# Side-chain substitutions in a minibinder against a Microviridae nonstructural protein

The target is a nonstructural protein from an unclassified member of the Microviridae, and the sequence used may represent just one domain. Its site consists mostly of strands and loops, where aromatic and aliphatic side chains lie among a few charged ones.

Target sequence: MAQLLMAYQMRDVRNDVTFDPFFCFSDGEAKRRIRTLLACPQGSNAFCSHPTEFELYRVGSYDRCKVGFDSCVPVSLGVLSDL

Starting sequence of the 94-residue binder: GKEVFFLKLGKDLYLKAFVQRYIYKGKERDLLIVVITKKGKIYGIDVFLIEEDTLYTLASLKVKIKSKNKKETALKVAKEKVKNFDDLEKYKVN

In silico complex, binder last:
């Protein structure tokens, strides 16, 4: 059983537009999902069309073993093109 | 259920997520219920089953619902969409 459930969010590097977060059990899993998203045909979504314009952030975590919520200052995991 | 995320997504646009624990057939099971609201209305409800290291999507709804108690409304919708949810309700853990 994974101990942490984490929330992740893509953010536009040029403005304050936020997207719906998604949930993973590790940063590696989150990055894998982004790499899969970027493998789509060019023009099928904004991320694969403009991967230098978005960043991936970890925005919170939930510790299932401690039954505790821990919101954090968002931590950048990098621009999508560099993942 | 315990609130595990609260995020401001934009102007008048919010996300709240809750984990609700159940005991079903001797197993503790967790549901992650995500509610997206805009201007005080529910715009989205996602229900995930947390099992081991995997999230299973049980429901993903785009709706527009006025509600005084958004958590209660989301739990009722989750119950309707999860085939075995009524059985899980009998084993609810506080």

All structures and binding effects described here are inferred by computation, and none is an experimental observation. Each candidate is made from the working design, the best so far, and compared with it. Substitutions always refer to the binder. The starting design cannot be placed reliably on the target, so its contacts are undefined.

## Binder strands and their connecting loops

L7M, in the binder's first strand, lowers predicted affinity. Methionine remains hydrophobic but exchanges leucine's branched shape for a longer, more flexible chain. Neither version docks in a dependable way, so no particular contact accounts for the decline.

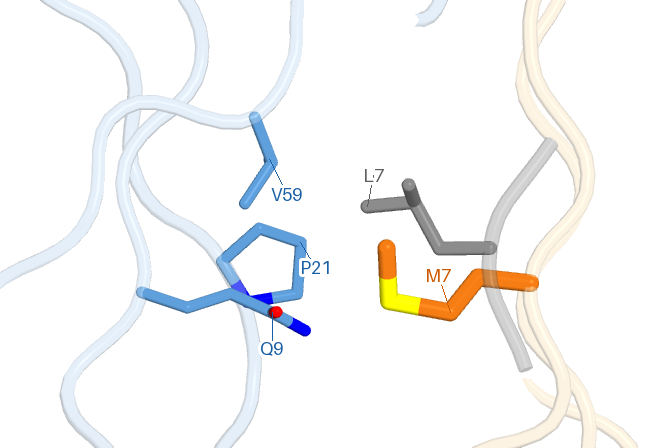
L7M near target Gln9, Pro21 and Val59, with the old side chain in gray, the new one in orange and target residues in blue. Here and below, any dashes link polar atoms that lie close in one sampled model; the text follows the consensus of the predictions, so the two can differ.

With E3N/F5Y/L15M, predicted affinity stays about level. The substitutions remove a negative charge from the N-terminal loop, add a hydroxyl to a ring in strand 1 and put a more flexible hydrophobe in strand 2. The binder's placement remains uncertain, and the starting sequence stays as the working design.

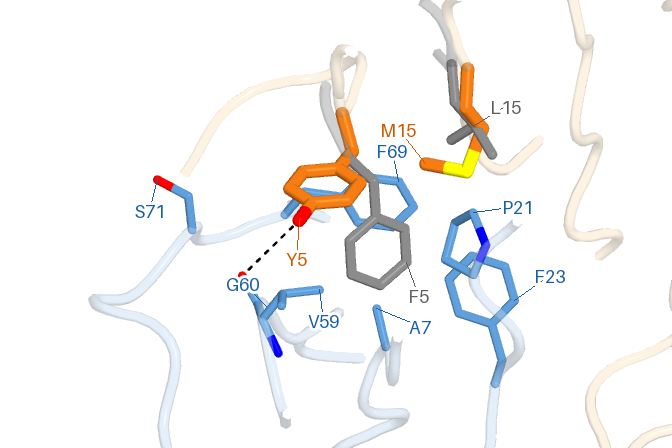
F5Y and L15M with target residues including Ala7, Pro21, Phe23, Val59 and Phe69.

F6S/L7Y/D53V gives a poorer predicted binder. Strand 1 loses an aromatic ring at one position and gains one at the next, while a loop aspartate becomes hydrophobic. Adjacent strand residues point in opposite directions, so one ring is unlikely to stand in for the other, but no reliable complex is available to test this idea.

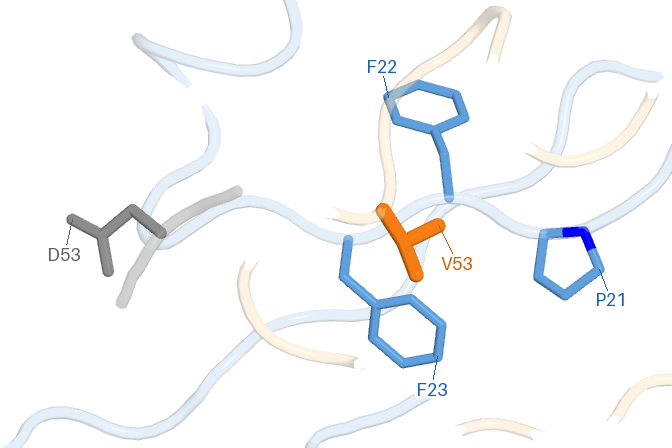
D53V near target Pro21, Phe22 and Phe23, with the old binder laid onto the new pose.

The modelled interaction gets weaker under D30E/L32M/L55P. The first two are conservative changes in strand 3, whereas the third puts proline in strand 5. Proline lacks a backbone amide hydrogen and often disrupts sheets, which makes it a plausible cause, although its effect is not isolated and the docking is unresolved.

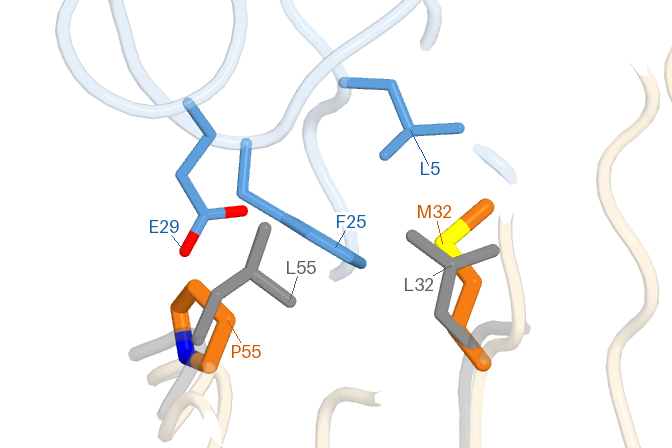
L55P and L32M near target Leu5, Phe25 and Glu29, with the old binder laid onto the new pose.

For K2E/L9M/V34L, predicted affinity is lower. The N-terminal loop undergoes a charge reversal, and hydrophobic side chains change shape in strands 1 and 3. Leucine is larger than valine and generally less inclined to form strands, but there are no trustworthy contacts to show which change matters.

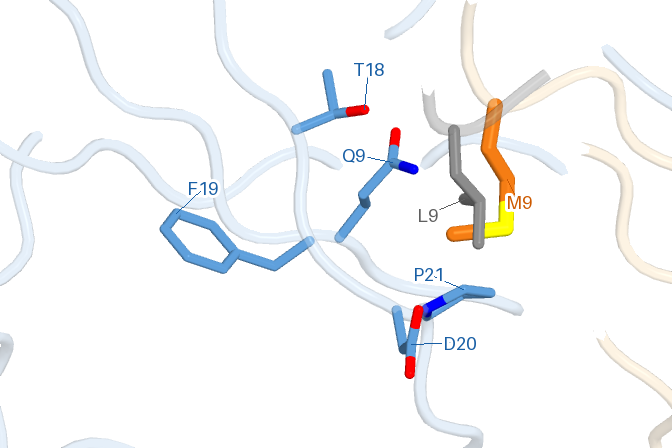
L9M beside target Gln9, Thr18, Phe19, Asp20 and Pro21.

L7K/R21K/D30S weakens the modelled interaction. It puts a charge at a hydrophobic position in strand 1, exchanges one basic residue for another in strand 2 and removes an acid from strand 3. Methionine, tyrosine and lysine at position 7 have now each appeared in a poorer predicted binder. This suggests a preference for leucine, though only methionine is tested alone and none yields a settled complex.

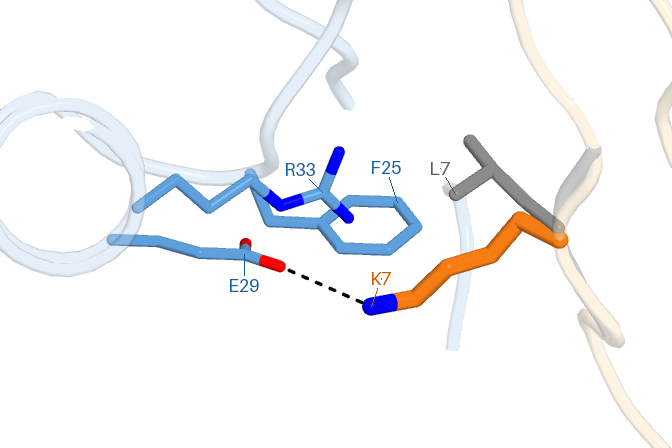
L7K near target Phe25, Glu29 and Arg33, with the old binder laid onto the new pose.

The candidate L15I/R21E/K62I is a poorer predicted binder. Strand 2 receives a side chain that branches closer to the backbone, along with a charge reversal, and strand 5 trades a lysine for a hydrophobe. The binder becomes less positive overall, but its position on the target is too uncertain to link that shift to the result.

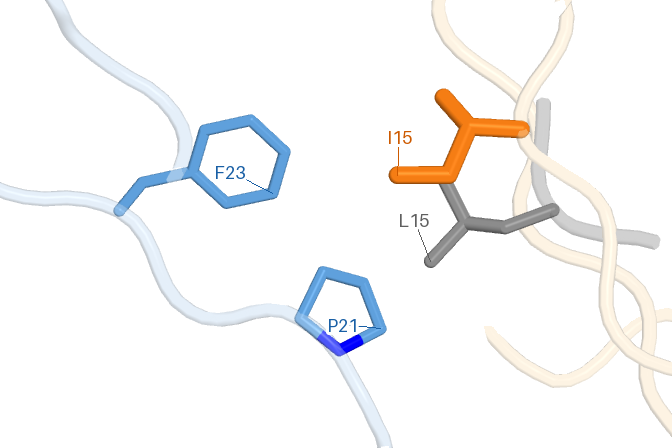
L15I beside target Pro21 and Phe23.

Under L15M/R21V/D53N, predicted affinity falls. Strand 2 loses its arginine to a small hydrophobe, and the loop acid at position 53 becomes an amide. Met15 also occurs in an earlier candidate with little predicted change, so suspicion leans toward the other substitutions. No dependable binding mode emerges to confirm this, and the starting design is kept.

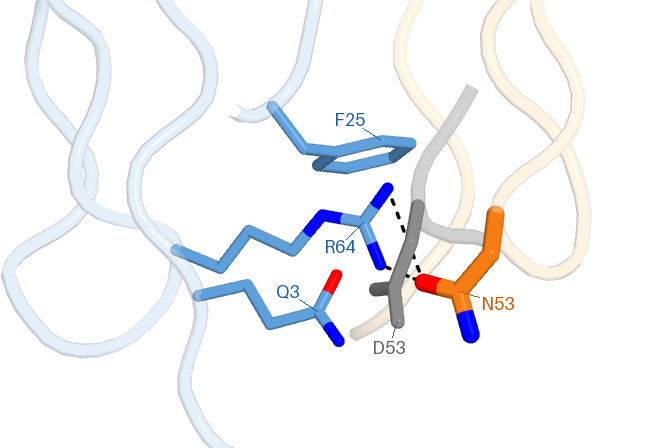
D53N near target Gln3, Phe25 and Arg64, with the old binder laid onto the new pose.

## Binder loops and strand 4

K2R leaves the modelled interaction essentially unchanged. Arginine preserves the positive charge of the N-terminal loop while offering more hydrogen-bond donors. These bring no evident benefit in a binder whose orientation is still undetermined, and Lys2 is retained.

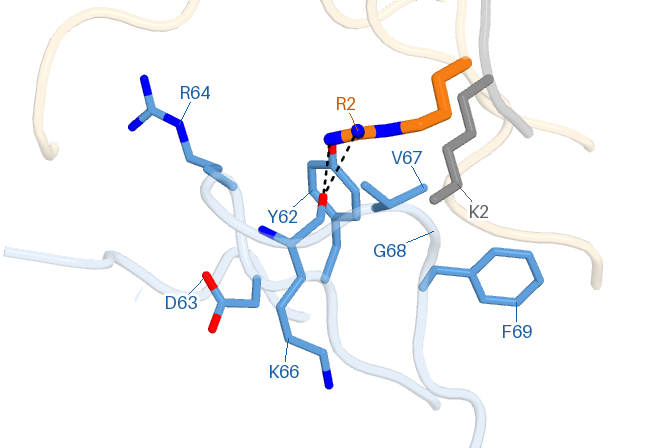
K2R with target residues including Tyr62, Asp63, Arg64, Val67 and Phe69.

T54F makes a comparable predicted binder. A large aromatic ring replaces a small polar side chain in the loop just before strand 5. The added hydrophobic surface does not anchor the binder in a definite position, and the substitution is not carried forward.

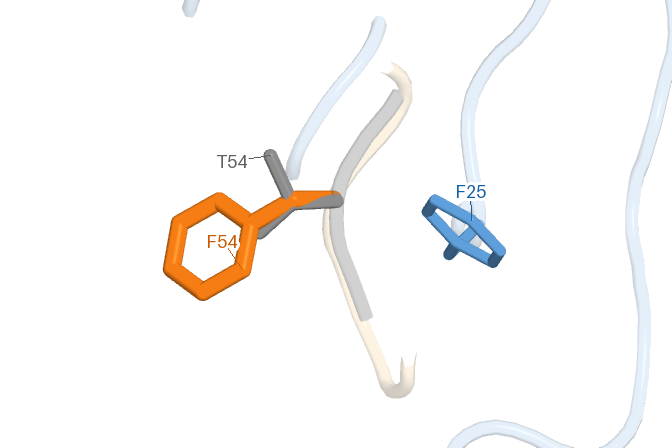
T54F beside target Phe25.

With D46Q, the modelled interaction gets stronger. The binder now takes up a defined position, in which Gln46 of strand 4 only grazes target Phe23. So light a contact hardly explains the gain. One possibility is that a neutral amide is easier to accommodate than a carboxylate beside an aromatic surface; glutamine also tends to suit strands better than aspartate. This candidate becomes the working design.

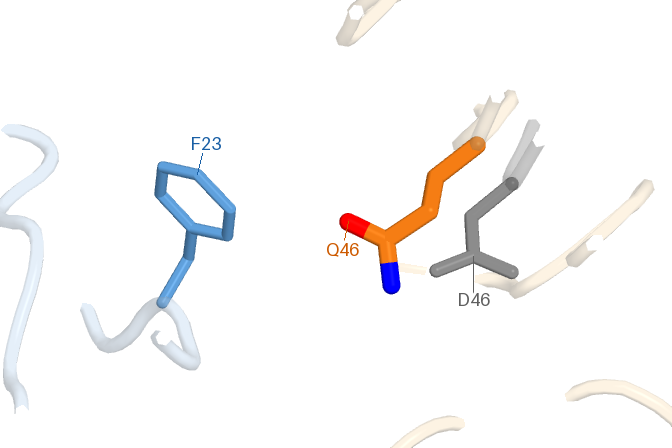
D46Q beside target Phe23.

## The binder's N-terminal strand and other positions

L7F/L9I/L55D lowers predicted affinity. In the working design, binder Leu7 rests against target Val59, and Leu55 lies against target Phe23 and Phe25. Binder Leu9 sits on target Pro21 and makes backbone hydrogen bonds with target Gln9 and Thr18. The candidate no longer docks reliably. Aspartate is a poor chemical match for a pair of aromatic rings, but reshaping the leucines of strand 1 could also contribute.

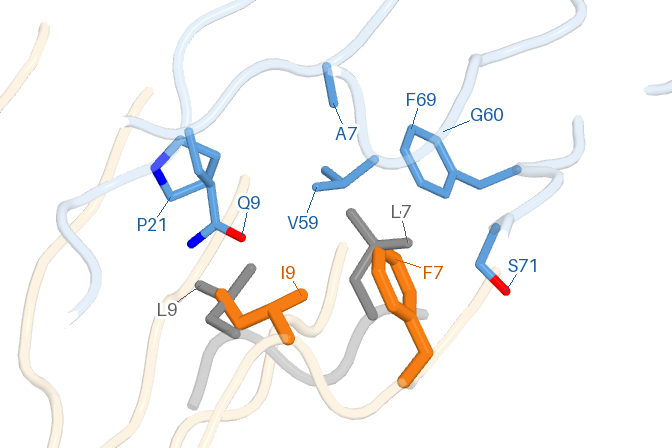
L7F and L9I with target residues including Ala7, Gln9, Pro21, Val59 and Phe69.

A poorer predicted binder results from F6S/L15I/N94S. Beforehand, binder Phe6 meets target Phe69 and binder Leu15 covers target Pro21, while the terminal Asn94 has no persistent partner. Afterward the binding mode is undefined. Serine cannot replace a ring's nonpolar surface, and isoleucine may fit the proline less well than leucine. Both substitutions also occur in earlier candidates of lower predicted affinity, but neither is tested alone.

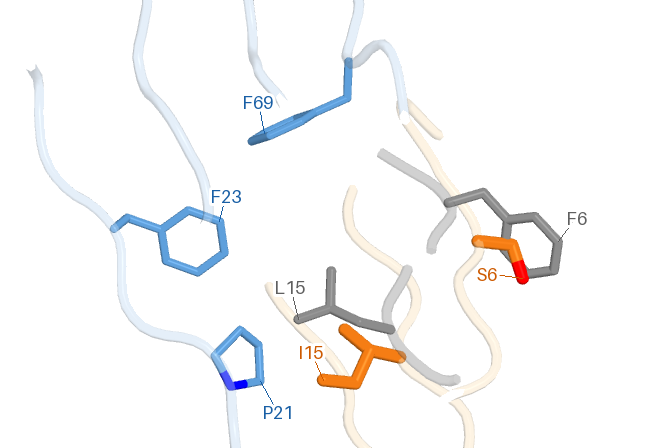
L15I and F6S near target Pro21, Phe23 and Phe69.

For E3V/F6L/L9F, the modelled interaction is weaker. The working design sets Glu3 against target Gly68, Phe6 against target Phe69 and Leu9 against target Pro21, and this arrangement gives way to an uncertain placement. Hydrophobic character alone appears insufficient, since all the incoming residues have it. Size and shape may matter in strand 1, though the substitutions cannot be separated. The D46Q design stays in place.

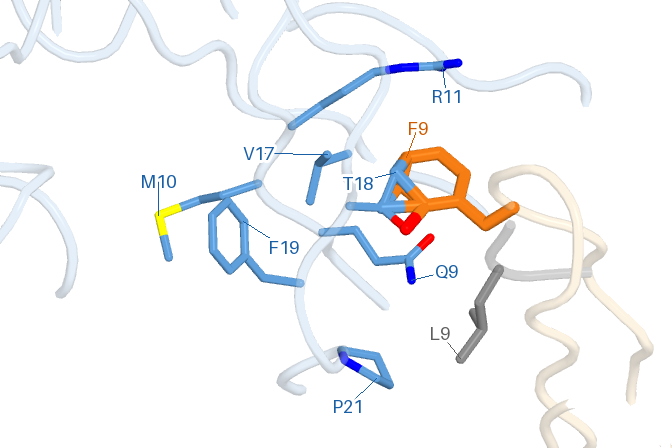
L9F with target residues including Gln9, Arg11, Thr18, Phe19 and Pro21.

## Binder strands 2 to 4 and nearby loops

V4D/L13K/V34T makes predicted affinity much higher. Binder Leu13, in strand 2, has no lasting contact, whereas Lys13 forms a salt bridge with target Asp20. Thr34 in strand 3 leans on target Phe23 as the similarly shaped valine does, and loop residue 4 only brushes target Phe69 as either valine or aspartate.

The interface also shifts elsewhere. Binder Lys2 gains a main-chain hydrogen bond with the backbone of target Phe69, binder Val19 settles against that residue, and binder Arg21 hydrogen-bonds to the backbone of target Arg64. Binder Asp53 gives up its contact with target Ala2 and its salt bridge with target Arg64. The new charge pair at Lys13 is the most direct explanation, but the gain can be assigned only to the set. All three substitutions join D46Q in the working design.

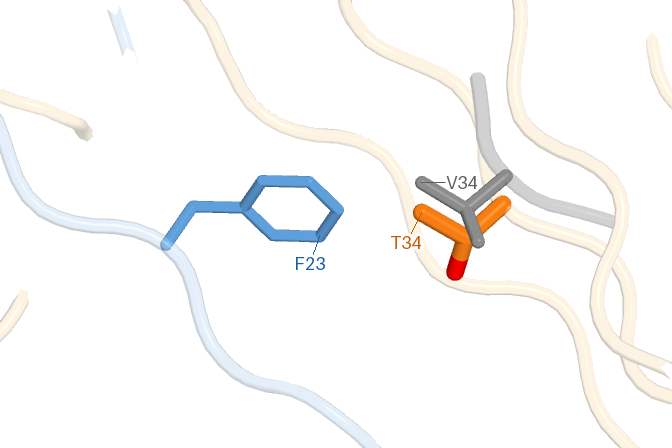
V34T beside target Phe23.

The modelled interaction becomes far weaker with Y24F/G44V/L88I. These positions, in strand 2, strand 4 and a late loop, have no sustained contact with the target before or after. Even so, binder Lys2 loses its backbone bond to target Phe69, and binder Phe5 leaves target Ser71. New contacts of binder Glu3 with target Gly68 and binder Leu9 with target Pro21 do not compensate. The effect is presumably indirect: valine in place of glycine might crowd the fold, for example, although the contacts do not identify a cause.

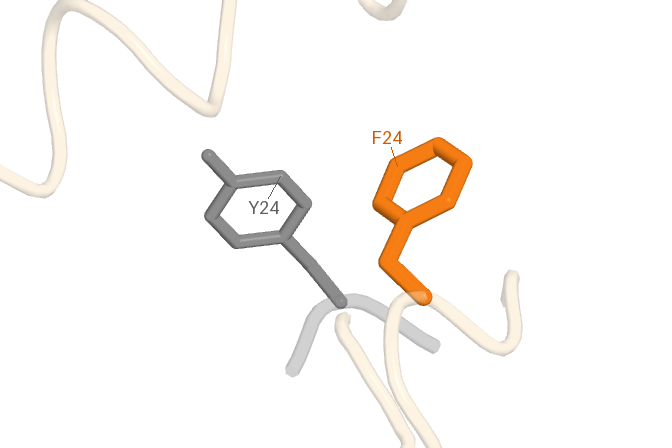
Y24F, with no target residue close enough to be drawn.

V19L gives a much poorer predicted binder. Val19, in strand 2, nestles against both target Tyr62 and Phe69, whereas leucine keeps only Tyr62. Hydrogen bonds are also lost between binder Lys2 and target Phe69, binder Arg21 and target Arg64, and binder Asp30 and target Tyr62. Asp30 instead forms a salt bridge with target Arg64. Because the substitution stands alone, the loss traces to position 19, where the longer side chain probably shifts the binder enough to disturb the surrounding polar contacts. Val19 is retained.

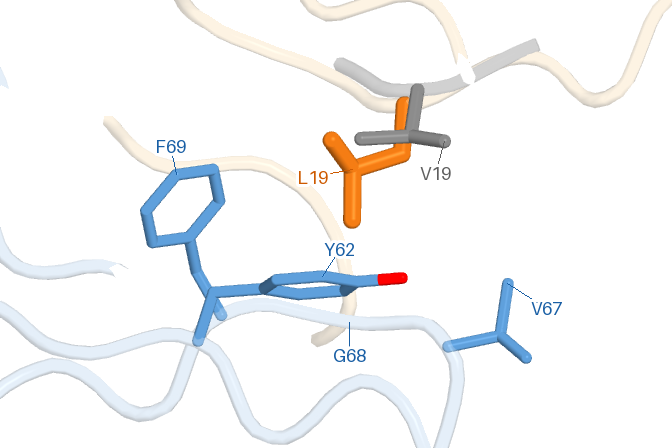
V19L with target Tyr62, Val67, Gly68 and Phe69.

## The complex and the target's preferences

The best design overall carries V4D/L13K/V34T/D46Q. Its predicted affinity is far higher than that of the starting design, and its interface is modelled with confidence.

Final binder sequence: GKEDFFLKLGKDKYLKAFVQRYIYKGKERDLLITVITKKGKIYGIQVFLIEEDTLYTLASLKVKIKSKNKKETALKVAKEKVKNFDDLEKYKVN

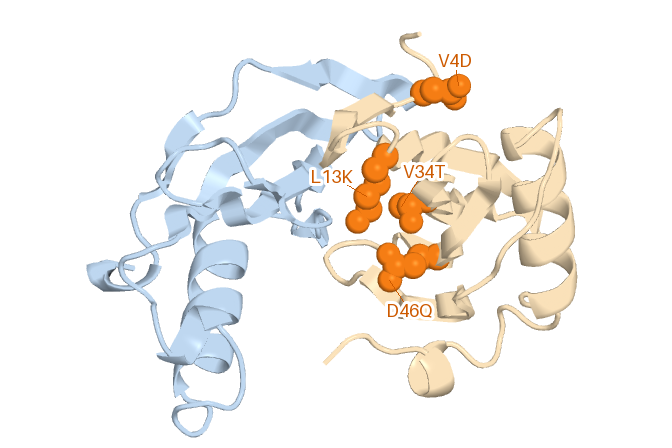
The whole final complex, with the target in pale blue, the binder in pale orange and side chains that differ from the start as orange spheres.

The predictions favor a binder whose strands cover the target's nonpolar surface with closely fitting side chains. Binder Phe5 spreads its ring over target Ala7, Val59, Gly60, Phe69 and Ser71, while binder Ile50 meets target Leu5, Phe25, Tyr62 and Arg64. Leucines at binder positions 7 and 15 cover target Pro21, and binder Leu32, Thr34 and Leu55 gather around target Phe23. The clearest shape preference is for compact valine at binder position 19, against target Tyr62 and Phe69.

Polar contacts complete the favored arrangement. Binder Lys13 supplies a positive charge for target Asp20, binder Asp30 hydrogen-bonds to target Tyr62, and binder Arg21 bonds to the backbone of target Arg64. Backbone hydrogen bonds also link binder Lys2 to target Phe69, binder Leu9 to target Thr18, and binder Glu51 and Glu52 to target Arg64. At binder position 46, neutral glutamine is preferred to aspartate, even without a lasting contact in the final complex.

The predictions argue most directly against leucine at binder position 19 and methionine at position 7. On the weaker evidence of combined substitutions, they also discourage replacing binder Phe6 or Leu9, or putting proline or an acid at position 55. Residues away from the interface deserve care as well, since changing them can sharply lower predicted affinity.